A tyrosine on an exposed strand is the landmark of this binding site. It belongs to our target, a nuclease-related domain-containing protein from Bacillales, which we pair with a 71-residue minibinder. Every structure and every effect on binding described here is computed, not measured.

Target sequence: MVVSPYGIFVIETKNYYGEIKGTRKDNQWSVSNRFKMYNPIMQNYGHIKALEALLPAQSNLKFISMVSFTMRCRFSIDPELRKIQSDELIVYDVELSEFINRKLLRLKAESAPEMSTEKVASIYETIRQANIEDLTVRRQHVEKIRSK

Starting binder: QSITLRATYRNGEIDVEPVPNDLPDVDIFWEQEGNRVTIELSRRGRTVRVTLEFDPEEDGEKVVTVTDLFN

The two are predicted to dock like this:
């Protein structure tokens, strides 16, 4: 997960190989024309909903969903998921930093509300602290916050 | 902690999804052979496999709860 002044990047990592086929609305995606996986965008949407529930005092938060695959994959997916204007992105792991930077520049150019350094730090700390409490006191469905 | 899956057999196709969709960090991956499905669940280097078989002549649904990924 990356918390920025212009939005929160929620990043899911998949370690599969072969051809990845699917669209935004499919329940399942095909892997190597033999296997299926639960739609990783739907999975990551679940993570975003958990974060929203964690941050109820925060309004108008922008979330960017990113699913990262290794270079052992080849995408045969909805082309909109590869376009920077989308808030749901499928990327190769080697592209991840570039896509984050390009998305931040685009958000800034679109006059997205800019959160203060203090607000960004507060959001990050809230998520970090909730993850610690979940691990030490209770194990509940508060989504894990992933940062790579 | 646990993960609950819903597997649905409809029109010859088996779909698998978590219930609820706010699931733990678990990868859900499966292979179908006709009316049978082998589901592989992975978390933090652990893998659990579940095999389900449906009646080939009618639509069906199976609900499975797995706990072996969280110990």
């Amino acid at each position: 997960m990356v918390v920025s002044p212009y939005g929160i990047f929620v990043i899911e990592t998949k370690n599969y190989y072969g051809e990845i086929k699917g669209t935004r609305k499919d329940n399942q995606w095909s892997v190597s024309n033999r296997f299926k996986m639960y739609n990783p965008i739907m999975q990551n949407y679940g993570h975003i909903k958990a974060l929203e529930a964690l941050l109820p005092a925060q309004s108008n938060l922008k979330f960017i969903s990113m699913v990262s695959f290794t270079m052992r994959c080849r995408f045969s997916i909805d082309p909109e998921l590869r376009k920077i204007q989308s808030d749901e992105l499928i990327v190769y792991d080697v592209e991840l930093s570039e896509f984050i930077n390009r998305k931040l520049l685009r958000l800034k150019a679109e006059s997205a509300p800019e959160m203060s350094t203090e607000k960004v730090a507060s959001i990050y700390e809230t998520i970090r602290q909730a993850n610690i409490e979940d691990l030490t006191v209770r194990r509940q469905h508060v989504e894990k916050i992933r940062s790579k | 902690q646990s993960i609950t899956l819903r597997a649905t057999y409809r029109n010859g196709e088996i779909d698998v999804e978590p219930v609820p969709n706010d699931l733990p960090d678990v990868d859900i991956f499966w292979e179908q052979e006709g009316n049978r499905v082998t589901i592989e669940l992975s978390r933090r280097g652990r893998t659990v496999r579940v095999t389900l078989e449906f009646d080939p002549e009618e639509d069906g649904e199976k609900v499975v709860t797995v706990t072996d990924l969280f110990n």

The tyrosine is target Y38. Residues belong to the binder unless marked as the target's. In the starting model, the binder's third strand pairs with the target's strand, backbone to backbone, from I28 to target Y38 and from W30 to target K36. E17, P18, N21, I28 and W30 all gather around the tyrosine, while E13, D27 and E31 form salt bridges with target K36, K14 and R34, respectively. Each round makes several replacements in the best design so far.

Round 1. Does E17W/P18R/R43L cost us anything in binding to the target?

Prediction: Yes, a great deal of binding is lost. E17 and P18, on the second strand, both rest against target Y38, and bulkier side chains may not fit there. R43 has no stable contact to lose. The variant cannot be placed reliably on the target, so its own contacts are unknown.

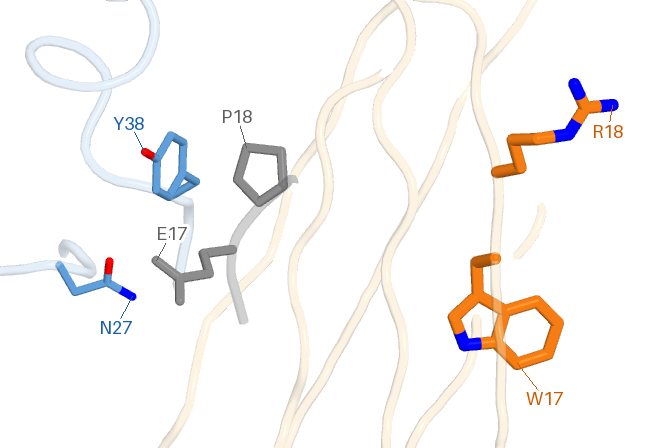
P18R and E17W near target N27 and Y38, with old side chains in gray, new ones in orange and target residues in blue. Throughout, dashed lines are the polar contacts of just the one model drawn; only those that persist from model to model count as bonds in the text.

Round 2. What impact does Q1W/D15S/E17L have on binding strength?

Prediction: Binding strength falls sharply, and no dependable pose emerges. Q1 and D15 only graze the target, whereas E17 lies against target Y38. Leucine may be a poor substitute at that spot, though the three effects cannot be separated.

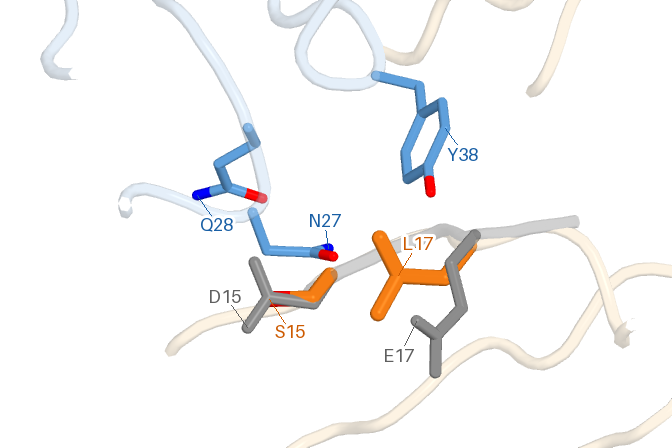
E17L and D15S beside target N27, Q28 and Y38.

Round 3. Following I14H/V16L/R43Y, how does the binder compare with the best design so far?

Prediction: It binds far worse, with its position uncertain. I14 and V16, on the second strand, only brush the target around its Q28, and R43 makes no lasting contact. These contacts do not explain so large a loss.

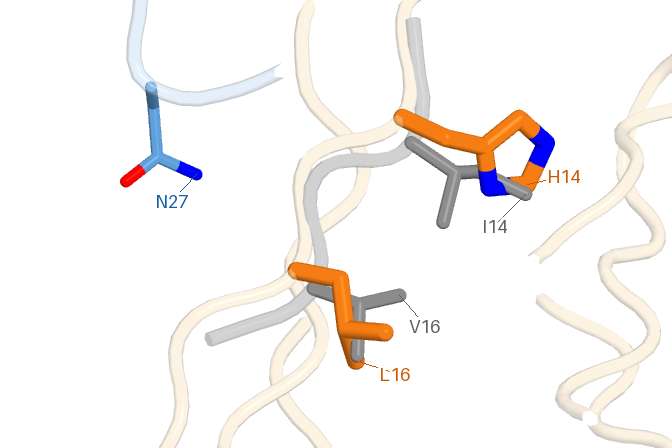
V16L and I14H with target N27.

Round 4. Is there a binding cost to D15S/N21D/I28L?

Prediction: Yes, a heavy one, and the model finds no convincing pose. N21, in a loop, hydrogen-bonds to target Y38 and the backbone of target M42. Aspartate lacks its hydrogen-bond donor, and leucine at 28 changes the shape presented to the tyrosine. Either could contribute.

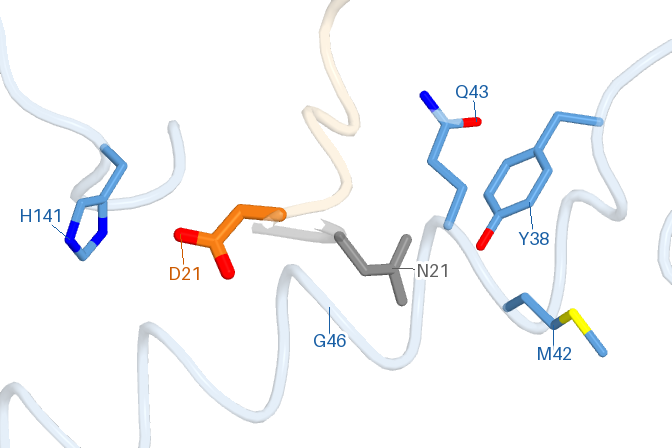
N21D among target Y38, M42, Q43, G46 and H141.

Round 5. How does D27V/W30E/R44K affect binding strength?

Prediction: It decreases greatly, leaving no reliable placement. Valine cannot keep the salt bridge from D27 to target K14. Glutamate removes the broad W30 ring that covers target Q28, K36, M37 and Y38. The third strand plausibly loses two supports at once.

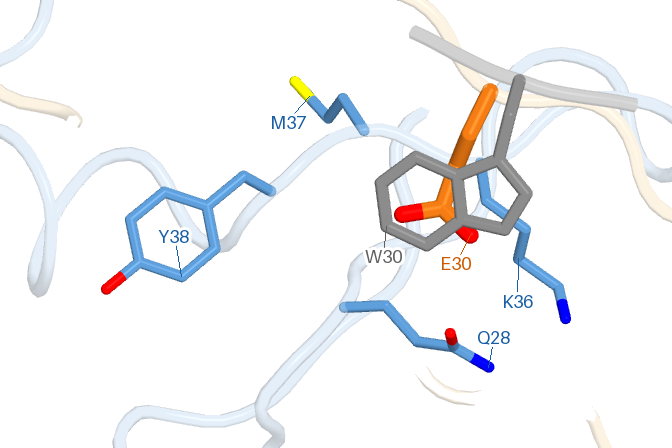
W30E facing target Q28, K36, M37 and Y38.

Round 6. With L23E/W30F, how does the binder measure up to the best design so far?

Prediction: It binds much worse, and its pose is unresolved. Phenylalanine keeps position 30 aromatic but may cover too little surface. Glutamate also brings a charge to where L23 lightly meets target Q43 and H47, so the smaller ring cannot take all the blame.

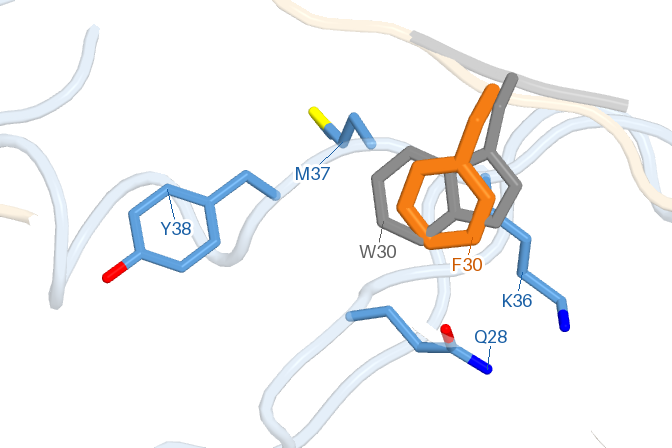
W30F beside target Q28, K36, M37 and Y38.

Round 7. Do we give up any binding with Q1S/E17K/D27L?

Prediction: Yes, a lot, and no trustworthy pose remains. E17K reverses a charge next to target Y38, while D27L removes the acidic partner of target K14. Both hydrophobic substitutes for D27 have now accompanied large losses, although neither comes alone.

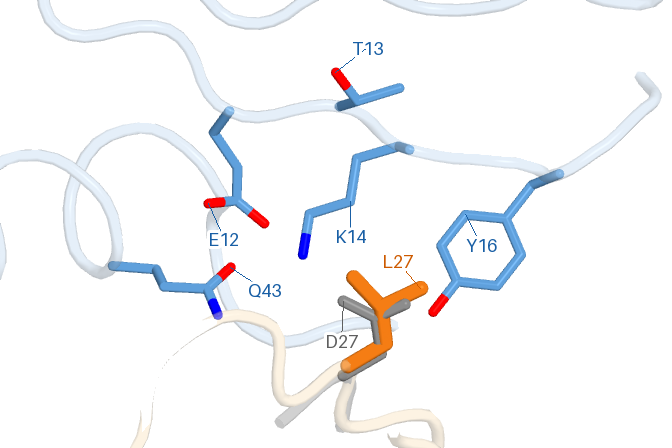
D27L near target E12, K14, Y16 and Q43.

Round 8. What does E13Q/I14D do to binding strength?

Prediction: It drops steeply, with no clear docking position. E13 hydrogen-bonds to target Q28 and pairs with the charge of target K36, and glutamine could preserve only the first of these. Aspartate at 14 may also unsettle the second strand, being a poorer strand former than isoleucine.

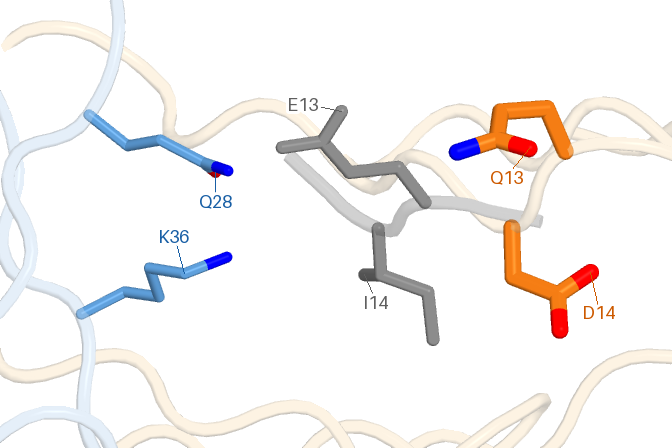
E13Q and I14D with target Q28 and K36.

Round 9. After P18H/D25K/E31L, where does the binder stand against the best design so far?

Prediction: It binds far less well and cannot be positioned with confidence. E31 lies along target R34 and F35, forming a salt bridge to the arginine that leucine cannot make. Replacing the compact P18 beside target Y38 may add to the damage. D25 has no regular partner.

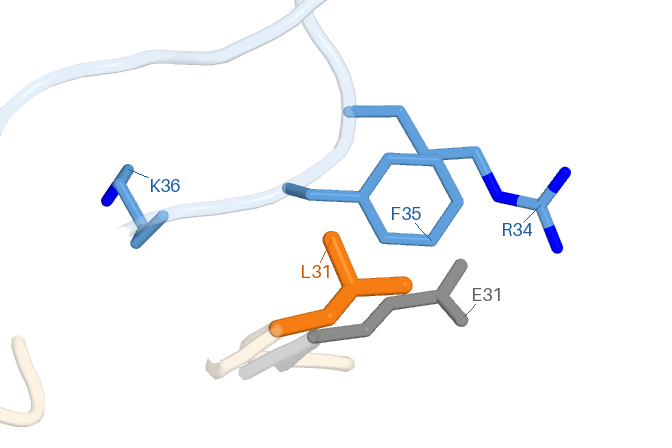
E31L alongside target R34, F35 and K36.

Round 10. Does V16I/N21I/D25H cost us any binding?

Prediction: Yes, the loss is large and the pose uncertain. Of these positions, only N21 is well engaged, and an isoleucine side chain cannot reproduce its hydrogen bonds to target Y38 and M42. That is one possible cause. The starting binder remains the best design so far.

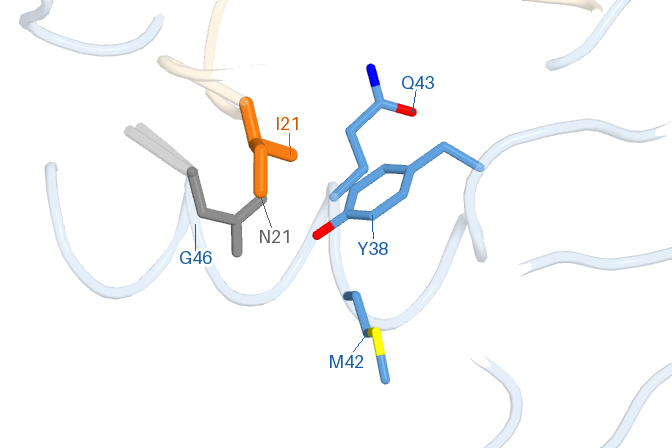
N21I near target Y38, M42, Q43 and G46.

Round 11. What is the impact of D22F/D25S/F29M on binding strength?

Prediction: Binding strength increases greatly, and all three replacements are carried forward. Two loop aspartates without stable contacts give way to residues that engage the target. The F22 backbone hydrogen-bonds to target H47, and S25 bonds to target E12 and, through its backbone, to target D134. A small neutral hydroxyl probably suits those acidic neighbours better than another negative charge.

The binder also shifts. L23 settles against target A50, L51 and I132, while N21 loses its packing with target Y38 and its bond to target M42. M29 keeps the phenylalanine's contacts with target Y16 and F35, but here misses target V31. No single replacement can claim the gain.

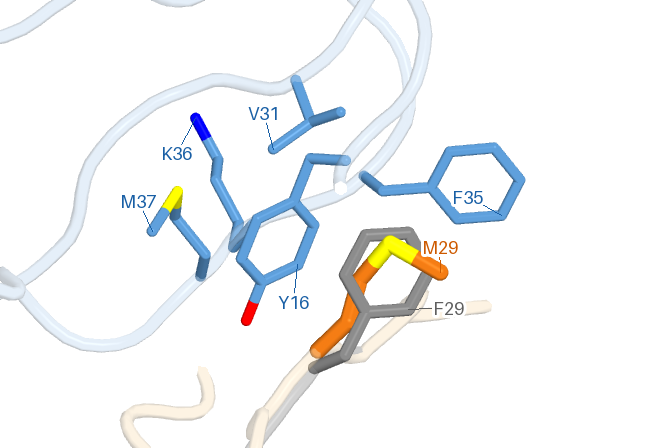
F29M among target Y16, V31, F35, K36 and M37.

Round 12. Following L23R/D27T, how does binding compare with the best design so far?

Prediction: It is far worse. Arginine leaves the largely hydrophobic patch that L23 occupies and merely skims target D134. T27 still touches target Y16 but has no salt bridge to target K14. The pose moves, also breaking the bond from S25 to target D134. Each replacement seems to offer unsuitable chemistry.

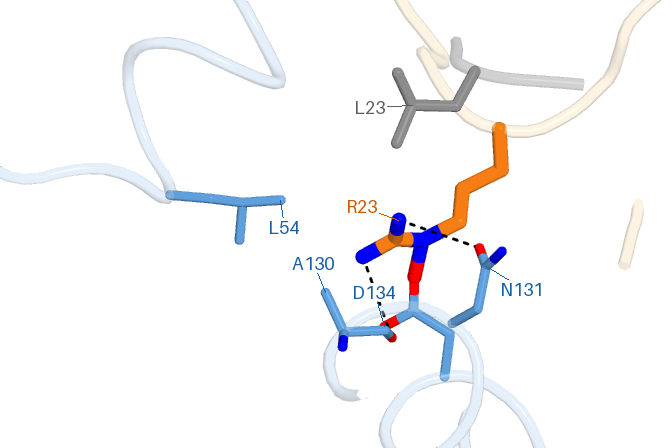
L23R with target L54, A130, N131 and D134.

Round 13. Is any binding sacrificed by N21A/D27E/E31R?

Prediction: Yes, a great deal. E27 reaches target N15 and Y16 but loses the salt bridge to target K14, suggesting that length matters as well as charge. R31 puts a positive charge beside target R34, where there was attraction. Position 21 stays marginal, and as the binder shifts, L23 loses its hydrophobic contacts.

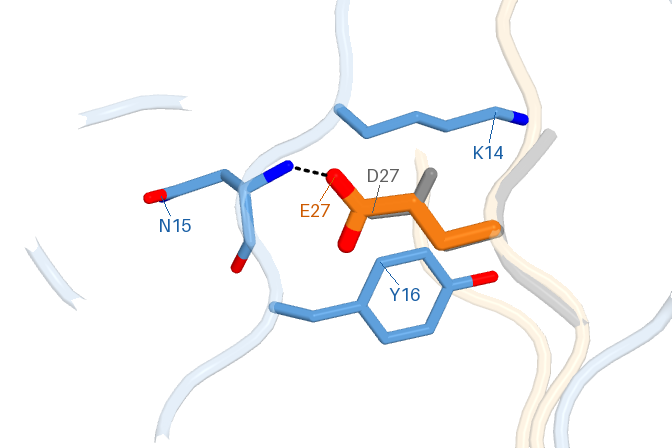
D27E beside target K14, N15 and Y16.

Round 14. How does binding strength respond to Q1K/V26T/W30Y?

Prediction: It decreases sharply. K1 hardly reaches the target, and T26 retains the backbone bonds to target K14 and Q43. Y30 preserves strand pairing but no longer covers target M37 and Y38, which suggests a need for the larger tryptophan. Elsewhere, E13 loses its bond to target Q28, and L23 parts from target L51 and I132.

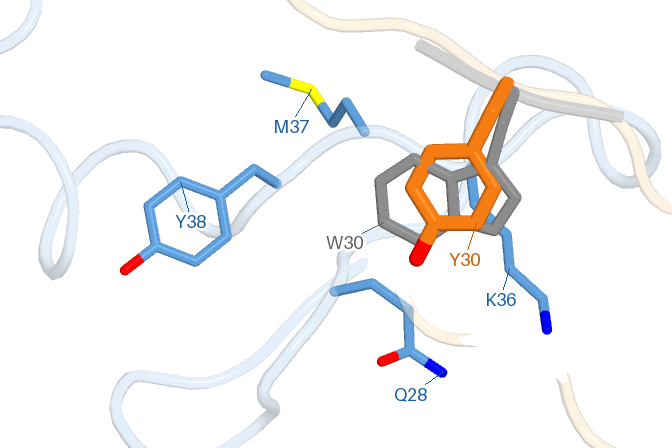
W30Y facing target Q28, K36, M37 and Y38.

Round 15. With P24A/S25R/R44D, how does the binder compare with the best design so far?

Prediction: It binds worse. R25 forms a salt bridge with target E12, and the A24 backbone bonds to target D134. However, D44 gives up the arginine's links to target E133 and D134, and R43 loses its salt bridge to target E133. Those losses at an acidic loop may outweigh the new contacts.

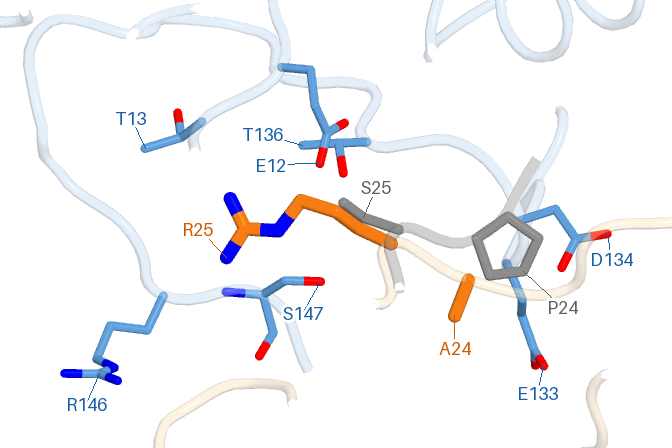
S25R and P24A near target E12, E133 and D134.

Round 16. Does P18E/L23Q/I28L carry a cost in binding?

Prediction: Yes, a severe one. The polar E18 and Q23 hold no stable contacts, leaving target Y38 and the patch around target A50, respectively. L28 keeps a backbone bond to target Y16 but loses both packing and strand pairing with target Y38. The shifted pose appears weakened in several places.

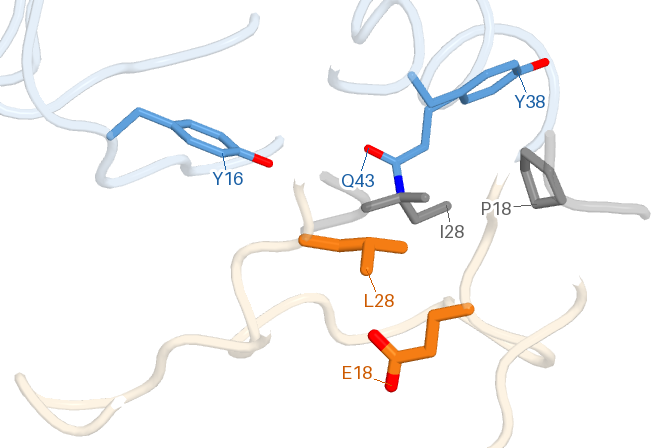
I28L and P18E with target Y16, Y38 and Q43.

Round 17. What effect does P24L/V63I have on binding strength?

Prediction: Binding strength increases, and both replacements are kept. P24 only brushes the target, whereas L24 makes a backbone hydrogen bond to target H47. Removing proline frees a backbone NH and relaxes the loop's geometry, which may be the reason. D27 also gains packing with target K14 and a bond to the backbone of target N15. Position 63 has no stable contact either way, though an indirect contribution is possible.

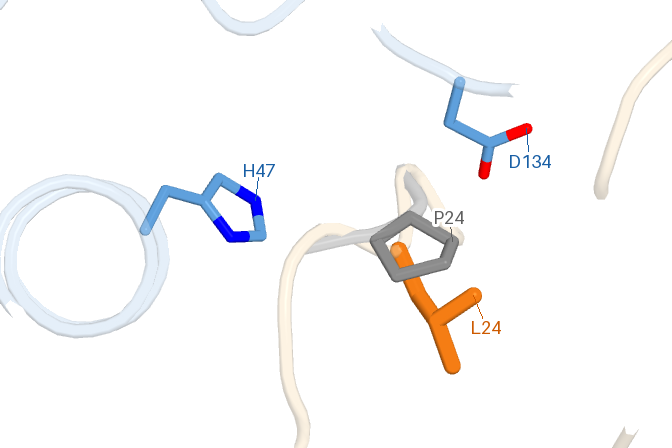
P24L beside target H47 and D134.

Round 18. After M29L/R43E, how does the binder fare against the best design so far?

Prediction: It binds much worse. L29 keeps the methionine's current contacts with target Y16, V31 and F35, and adds target M37. E43, however, loses the arginine's salt bridges to target E133 and D134. The pose shifts, and L23 and S25 shed contacts too. Charge reversal is the likelier cause, but it is not tested alone.

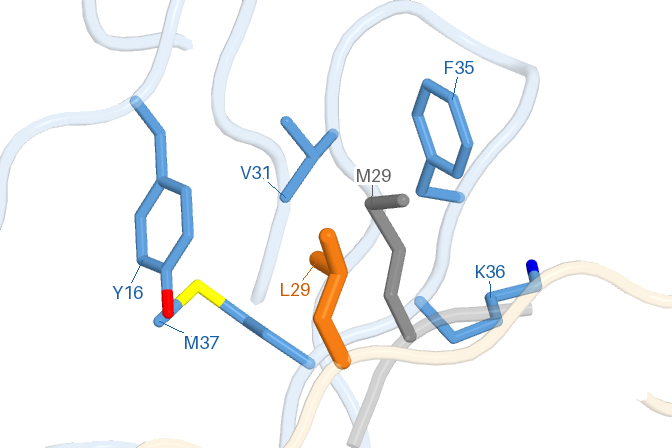
M29L among target Y16, V31, F35, K36 and M37.

The best design overall comes from round 17 and carries D22F/P24L/D25S/F29M/V63I. It is predicted to bind far better than the start, with a confidently modelled interface.

Final binder: QSITLRATYRNGEIDVEPVPNFLLSVDIMWEQEGNRVTIELSRRGRTVRVTLEFDPEEDGEKIVTVTDLFN

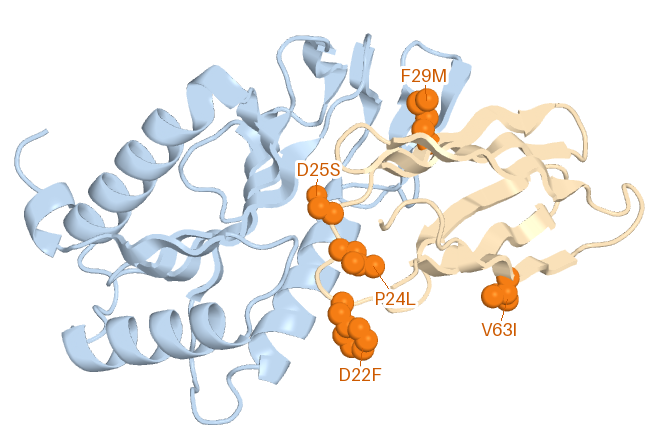
The whole final complex, with the target in pale blue, the binder in pale orange and side chains that differ from the start as orange spheres.

What does this target want? Since replacements always come in groups, the preferences at each position are inferences. The predictions favor a binder strand paired with target K36 and Y38, with isoleucine at 28, a broad tryptophan at 30, and E17 and P18 helping to surround the tyrosine. A hydrophobic side chain at 29, methionine in the best design, lies against target Y16, V31 and F35.

In the preceding loop, they favor leucine at 23 for the patch formed by target A50, L51 and I132, backbone groups at 22 and 24 free to reach target H47, and a small polar serine at 25. Charges should complement the target: a short aspartate at 27 for its K14, glutamate at 31 for its R34, and arginines at 43 and 44 for its E133 and D134. The predictions argue against removing or reversing those charges, shrinking the ring at 30, or making position 23 polar.